# An antibody along the strands of an Aquimarina TonB-dependent receptor

Let's begin with a lysine. It sat on a strand of our target, a TonB-dependent receptor from Aquimarina, and formed a salt bridge with the light chain of a designed antibody Fv.

Here is the target: MGATIRGKIVDQKSKQPVKEAAITLTITGMTRLVDIAQVTDDFGSFLWNDLEPGAYDILIMAGGYTNRKISILLNTNEEQEIFIELF

And the starting Fv: VH: EVQLVQSGAEVKKPGASVKVSCKASGYTFTRYIMHWVRQAPGQGLEWIGGIVPAVNQPYYRRKFQGRVTMTADTSTSTVYMELSSLRSEDTAVYYCARGPELNVPESIYFEYWGQGTLVTVSS VL: DVQVTQSPSSLSASVGDRVTITCRSSQSSGFLIFGPPASWYLHKPGKAPQLLIYDTSNRASGVPDRFSGSGSGTDFTLTISSLQPEDFATYYCLQDWGDILTFGQGTKVEIK

The two are predicted to dock like this:
């Protein structure tokens, strides 16, 4: 049992899902991945579960978009939902 | 309304340590990362590192790894930055700066800054 | 390390002039294709830096519309459409390149 990060990524202008965006998760301030990198599905969605509490950085990279980095604070067994726009 | 108030100027000798404080008010302290930035005379701005106060989780620019310690006291809404083994090139104005809200998908930028703390290291 | 270089390092201008400052990212041992958005700051001696532009093109609260930002990839621009007396200052760009935040070296805008 652990904390969960759930997210959805859309184009800022069109509001359409950004499919096949590469997403990495690190502990804030570290470069080593916490888990295997993910790619968003056809709905622009991604999920990490079984996470320890603490602060994490999500790096989002998709062709044609500026990279985004988001810092997330997770409490014990917390589920965080994140809505991200790329431009 | 958002305020970051830093401790006063310090004069130190080489090899000593300095601890600068930054007291926050006007917002929910645990919702933001606090960063530290310095400017040496005649030089540009240089990022030192940041701290997540809610979990007291610091991270540092590699150049400062091993010499800097950042801590947070959530009961007083205060962050601290301690720099050890001081050298003359550590003479600078040190700023705390608040990053964007955690759990919000925004890039890092610094809207609110402390007034700065001059640290002078002289032989 | 990623290097963030501003151009020019300094410039002299008159009130009313259009001023353009660029910010370019590079890596000494490779090529950069995509980069994070830039933010821009105004800095005067004895004062804390002031945020002007975040996320490349968004003006911070209270920042006059003579300031605008643009760019993509590794190249970003701050433009001051009509320079005012209070705009003589040093300007910095900032980018978050994964494991470090990096400021440009600064651009000093001086009165001619």
């Amino acid at each position: 049992m652990g904390a969960t990060i759930r997210g959805k990524i859309v184009d800022q202008k069109s509001k359409q899902p950004v499919k096949e965006a590469a997403i990495t998760l690190t502990i804030t301030g570290m470069t080593r991945l916490v888990d295997i990198a993910q790619v968003t599905d056809d709905f622009g969605s991604f999920l990490w579960n079984d996470l320890e509490p603490g602060a994490y950085d999500i790096l989002i990279m998709a062709g044609g978009y500026t990279n985004r980095k988001i810092s997330i604070l997770l409490n014990t067994n917390e589920e965080q939902e994140i809505f991200i726009e790329l431009f | 309304e958002v305020q970051l108030v830093q401790s006063g100027a310090e004069v130190k000798k080489p090899g000593a340590s300095v601890k600068v404080s930054c007291k926050a008010s006007g917002y929910t302290f645990t919702r933001y990362i606090m960063h530290w930035v310095r400017q040496a005379p005649g030089q540009g701005l240089e990022w030192i590192g940041g701290i997540v106060p809610a979990v007291n989780q610091p991270y540092y620019r590699r150049k400062f790894q091993g010499r800097v310690t950042m801590t947070a006291d959530t009961s007083t809404s205060t962050v601290y930055m301690e720099l050890s083994s001081l050298r003359s090139e550590d003479t600078a104005v040190y700023y705390c700066a608040r990053g964007p809200e955690l759990n919000v998908p925004e890039s890092i930028y610094f809207e609110y800054w402390g007034q700065g703390t001059l640290v002078t290291v002289s032989s | 390390d990623v290097q963030v270089t501003q151009s020019p390092s300094s410039l002299s201008a008159s009130v009313g002039d259009r001023v353009t400052i660029t910010c370019r990212s590079s890596q000494s041992s490779g090529f950069l294709i995509f980069g994070p958005p830039a933010s821009w700051y105004l800095h005067k001696p004895g004062k804390a830096p002031q945020l002007l532009i975040y996320d490349t093109s968004n003006r911070a609260s209270g920042v006059p519309d003579r300031f605008s930002g643009s760019g993509s990839g590794t190249d970003f621009t701050l433009t001051i459409s009509s320079l005012q007396p209070e705009d003589f200052a040093t300007y910095y760009c900032l980018q978050d390149w994964g494991d470090i935040l990096t400021f440009g070296q600064g651009t000093k805008v001086e009165i001619k």

The structures, and every rise or fall in binding, were computed and never checked by experiment. Numbering runs sequentially along each chain, and I'll label antibody residues heavy or light. Each mutant came from the best design so far, the parent.

## Heavy CDR-H2 and the rim of the site

We start with heavy Y59→V, in CDR-H2, where the tyrosine lay against target T28 and G29. The predicted status: affinity roughly retained, and the parent stayed. Valine reached only G29, while light CDR-L1 picked up contacts that may have compensated.

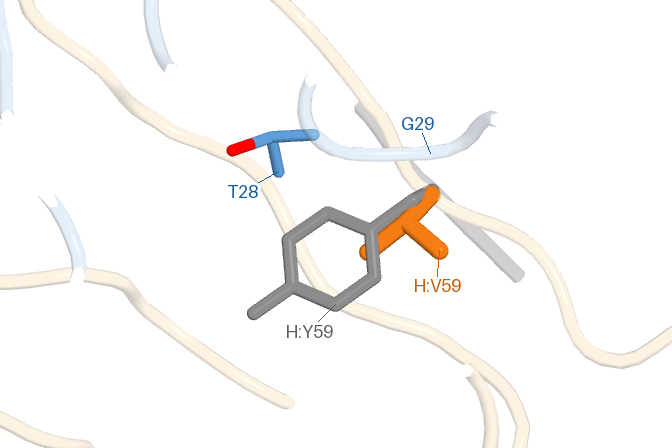
Heavy Y59→V beside target T28 and G29, with the old side chain gray, the new one orange and target residues blue. Here and below, any dashes link polar atoms that lie close in one sampled model; the text goes by what most predictions agree on, which may be fewer bonds.

Next came heavy Q57→L. This glutamine hydrogen-bonded to the target backbone at T28 and A55. The edit rendered the binder far less potent in the prediction. No reliable pose emerged, plausibly because a leucine side chain cannot make those bonds.

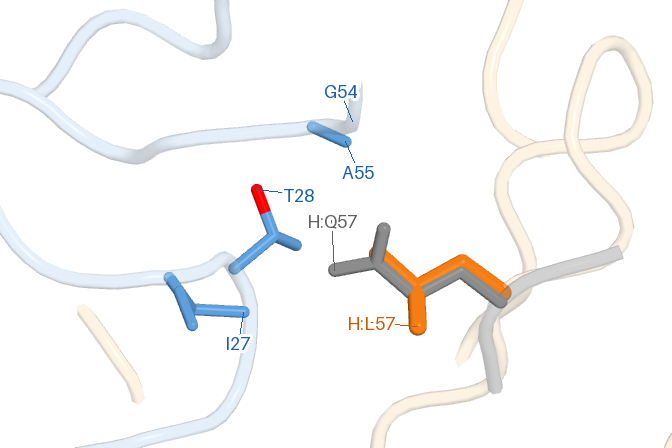
Heavy Q57→L laid onto the parent's pose, near target T28 and A55.

Light D55→Q changed a CDR-L2 aspartate that just grazed target F87. This mutant was predicted to lose much of its affinity. It could not be placed with confidence, and so faint a contact doesn't explain why.

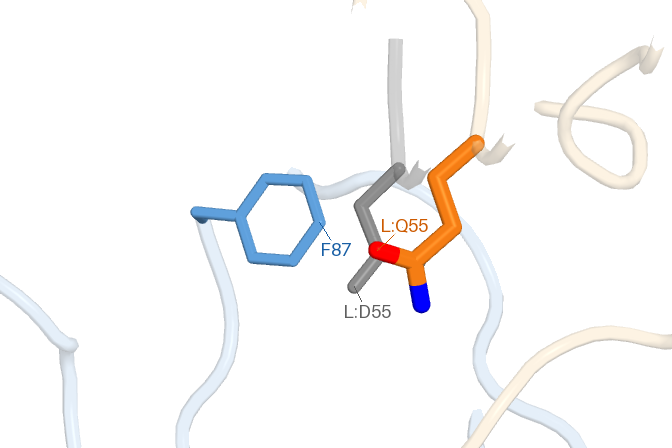
Light D55→Q beside target F87.

## CDR-H3 and its neighbours

Heavy I108→V shortened a CDR-H3 side chain that brushed target K69. What it did, basically, was leave modelled binding about where it was, so the parent stood. Valine still brushed K69, suggesting that the missing methyl group mattered little.

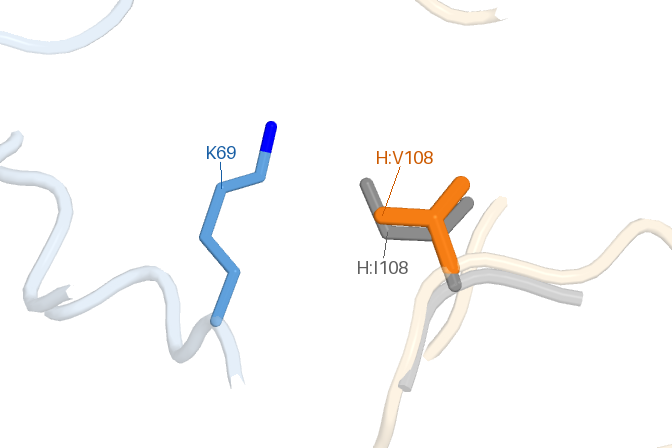
Heavy I108→V beside target K69.

Now consider heavy N103→L. The asparagine paired backbone to backbone with target S71, rested on I72 and Q80, and hydrogen-bonded to the backbone of L73. Predicted affinity fell far below the parent's, with no dependable pose. Leucine is similar in size but lacks the amide, which probably helped hold the loop against the strand.

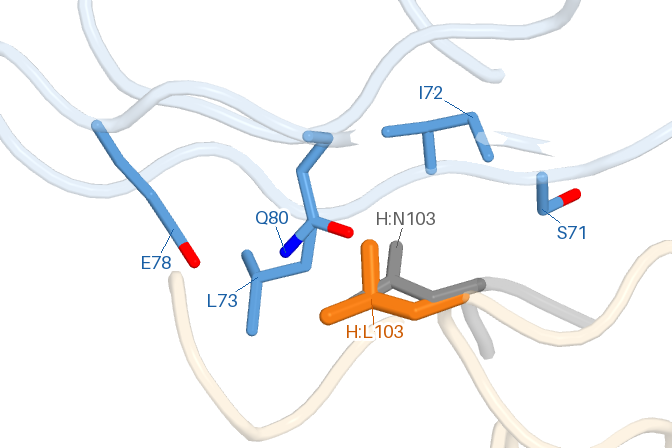
Heavy N103→L laid onto the parent's pose, with target S71, I72, L73 and Q80.

Heavy Q57→K returned to the glutamine that bonded to target T28 and A55. It made the binder far less potent, by computation, and left its placement uncertain. Lysine can donate hydrogen bonds, so this spot may have needed the shape and neutrality of an amide.

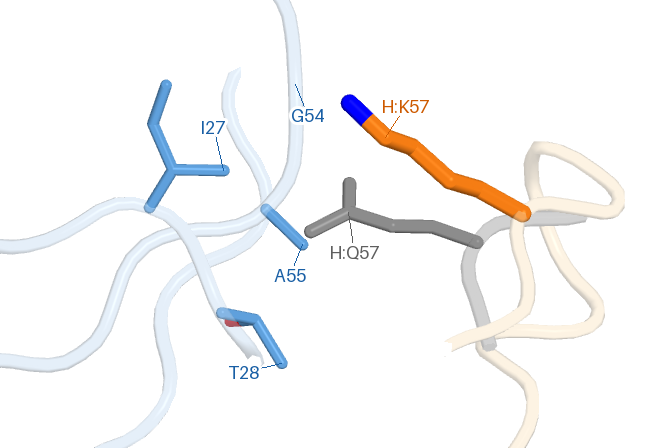
Heavy Q57→K near target T28 and A55.

Light P37→T replaced a CDR-L1 proline resting on target T66. The mutant lost a great deal of predicted affinity and had no convincing pose. Proline restricts the backbone, and perhaps that kept the loop in shape.

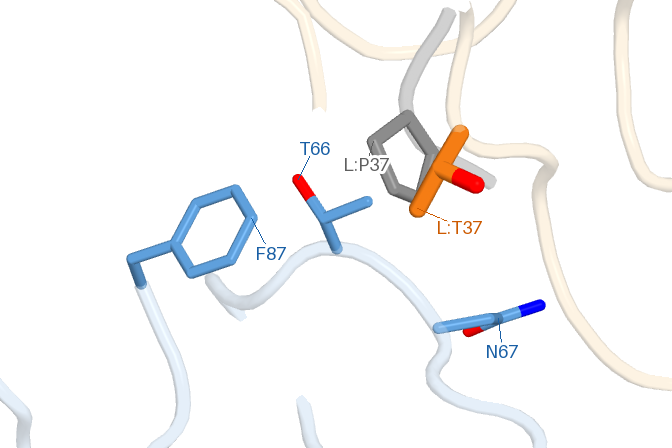
Light P37→T laid onto the parent's pose, with target T66, N67 and F87.

## Around target L73 and K69

The next mutant combined heavy V55→L with light D96→S. The valine touched target L73, and the aspartate, in CDR-L3, made our salt bridge to K69. What the pair did was reduce predicted binding. There was no trustworthy pose, and this mutant alone could not separate the two edits.

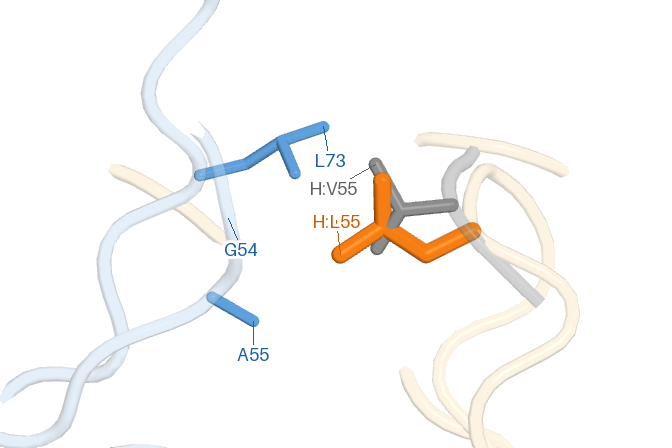
Heavy V55→L, one edit of the pair, near target G54, A55 and L73.

Then came heavy V55→L alone, at that same CDR-H2 contact with target L73. The predicted status: affinity improved, and this became the parent. Leucine covered target G54 and A55 as well as L73, and light D55 gained a salt bridge to target R68. The longer nonpolar side chain probably filled the patch better, which pointed to light D96→S as the earlier liability.

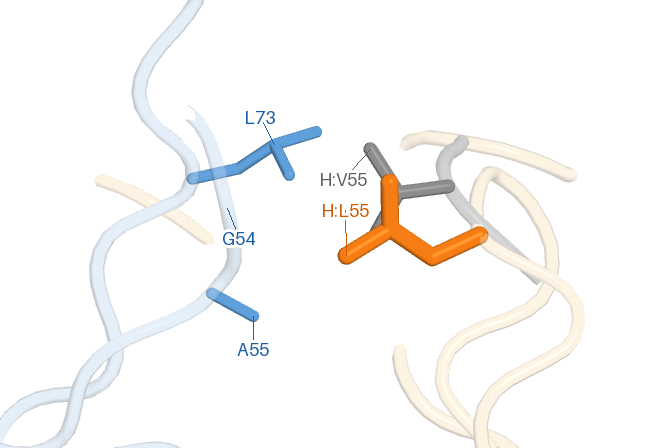
Heavy V55→L with target G54, A55 and L73.

Light I33→L altered a CDR-L1 residue with no consistent target contact. It rendered the binder more potent in the model and was carried forward. Leucine made no lasting contact either, so the contacts left this gain unexplained.

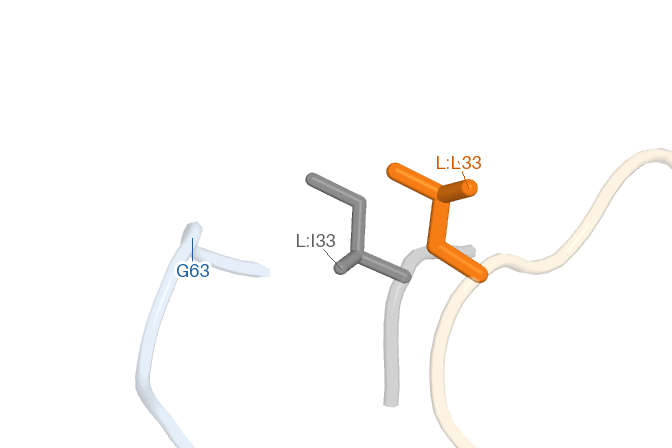
Light I33→L near target G63.

Light D96→N swapped the aspartate paired with target K69 for its amide. The mutant's expected affinity dropped steeply, and no clear pose was found. Asparagine keeps the shape without the charge, so, together with the serine result, this argued that the charge mattered.

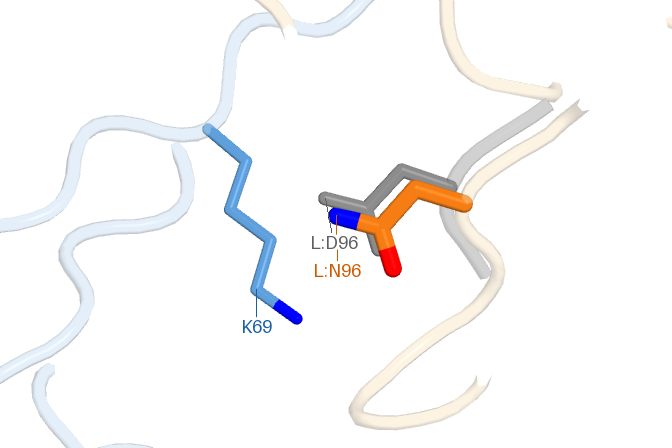
Light D96→N beside target K69.

## CDR-L1 and the heavy loops across the site

Light G35→R and light P36→G came together, at positions that skimmed target T66 and N67. What they did was boost predicted binding greatly, and both entered the parent. The backbone of light R35 bonded to target N67, and light F31 settled on target T26 and T31. Heavy P105 traded target I70 for I82, and the light D55 salt bridge disappeared. Moving the glycine and removing a proline may have let CDR-L1 reseat, though neither edit was tested alone.

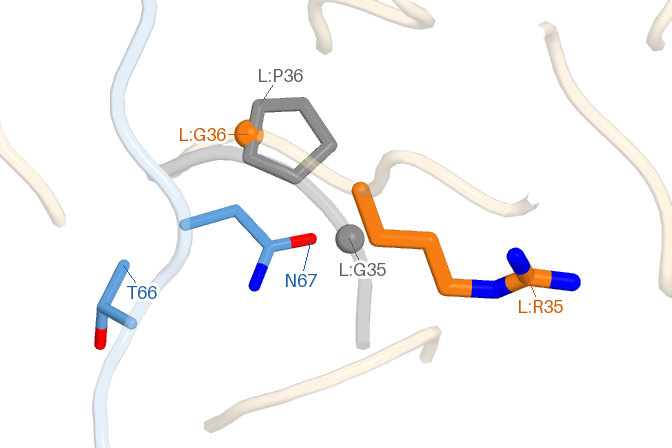
Light G35→R and P36→G beside target T66 and N67.

Heavy I33→S was paired with heavy N103→F. The CDR-H1 isoleucine grazed target T28 and S71, while the asparagine bonded to the strand at S71 and L73. Computed affinity was greatly diminished, and the pose was unresolved. A bulky ring in place of the amide seemed a likely cause, given the leucine result, but the serine could have contributed.

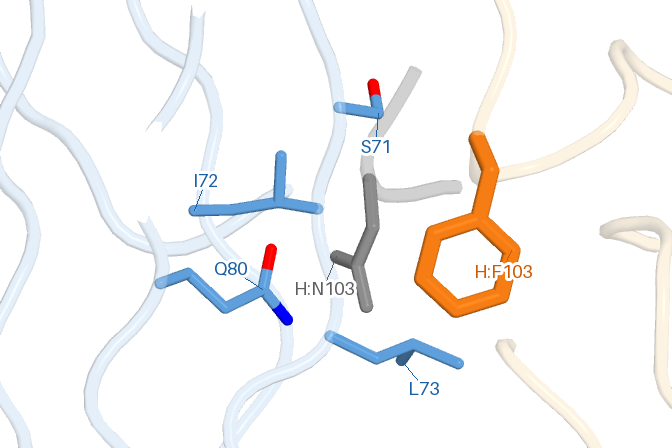
Heavy N103→F with target S71, I72, L73 and Q80.

Light L33→G removed a side chain that now lightly touched target N67. It left the binder about as potent in the prediction, and the parent kept its leucine. Glycine made only glancing contact with target M61 and N67, so direct packing here probably counted for little.

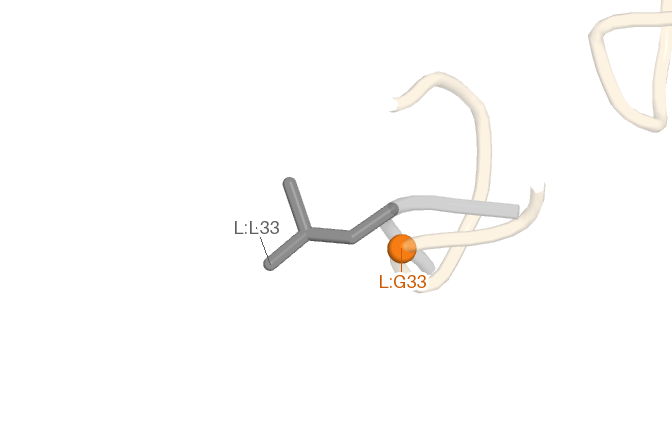
Light L33→G, with no target residue close enough to be drawn.

Next were heavy L55→D and light G36→S. The leucine covered target G54, A55 and L73, and the glycine grazed N67. This mutant lost much of its predicted affinity. Aspartate still touched target L73 and bonded to the backbone of A55, but serine found no stable contact, and heavy N103 lost packing on target L73 and Q80. Charge on a nonpolar patch may have been costly, as may losing glycine's flexibility.

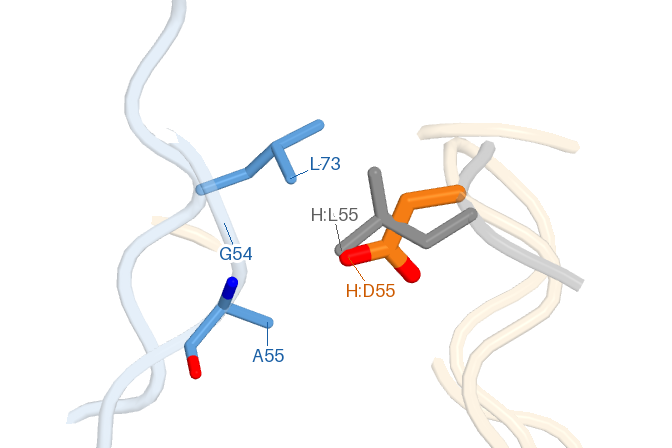
Heavy L55→D with target G54, A55 and L73.

Heavy E106→H came with light L33→V. The glutamate skimmed target R68, K69 and I70, and the leucine skimmed N67. What these edits did was sharply reduce modelled binding. Both new residues hardly met the target, but heavy S107 lost its hydrogen bond to target R68. Perhaps an acid suited those basic neighbours, or light position 33 disfavoured β-branched residues such as valine and isoleucine.

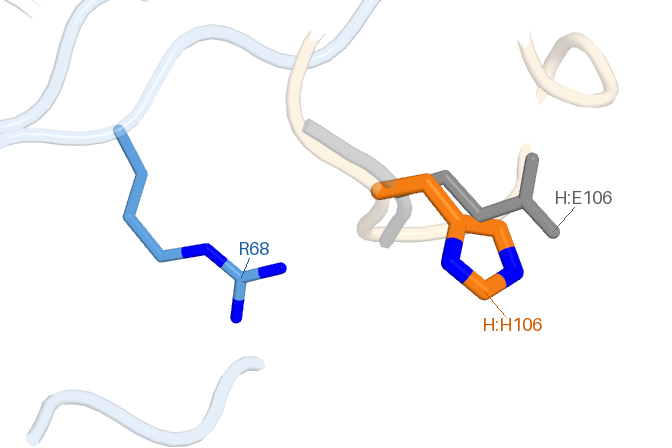
Heavy E106→H near target R68.

Heavy P105→T was combined with light F31→L. The proline lay on target I82, F83 and I84, with a backbone bond to R68, and the phenylalanine lay on T26, T31 and L59. The predicted status: affinity far below the parent's. Threonine kept the bond but packed against target I70 and I84, while leucine merely brushed T31. Losing either ring could have loosened the fit.

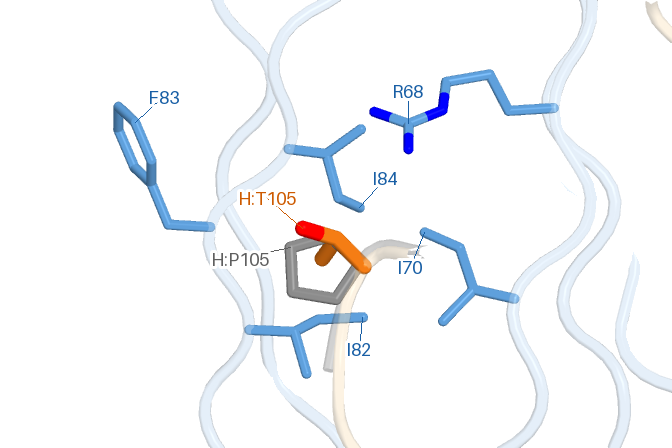
Heavy P105→T with target R68, I70, I82, F83 and I84.

## The whole interface

The best design carried heavy V55→L and light I33→L, G35→R and P36→G, and was predicted to bind far better than the start.

Its sequence was: VH: EVQLVQSGAEVKKPGASVKVSCKASGYTFTRYIMHWVRQAPGQGLEWIGGIVPALNQPYYRRKFQGRVTMTADTSTSTVYMELSSLRSEDTAVYYCARGPELNVPESIYFEYWGQGTLVTVSS VL: DVQVTQSPSSLSASVGDRVTITCRSSQSSGFLLFRGPASWYLHKPGKAPQLLIYDTSNRASGVPDRFSGSGSGTDFTLTISSLQPEDFATYYCLQDWGDILTFGQGTKVEIK

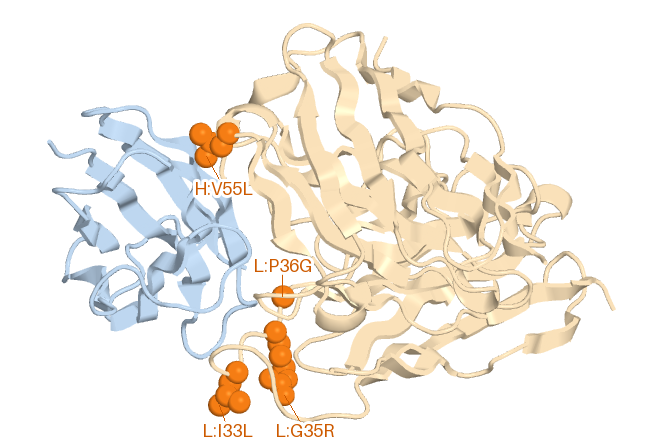
The final complex, with the target pale blue, the binder pale orange and side chains that differ from the start as orange spheres.

So what did this target want? The predictions favoured hydrogen bonds along its stretch from N67 to L73, with asparagine at heavy 103 and a negative charge at light 96 facing target K69. Around that, they favoured nonpolar cover: leucine at heavy 55 over target G54, A55 and L73, and probably the rings of heavy P105 and light F31. In CDR-L1, they preferred light R35 and G36 together, followed by P37.

They also favoured keeping heavy Q57, although it was not among the final design's main contacts, and light D55. Heavy 59 and 108 tolerated valine, and light 33 tolerated glycine. What they warned against was replacing the amides at heavy 57 and 103, neutralising light D96 and, less certainly, putting a charge on the patch beside target L73.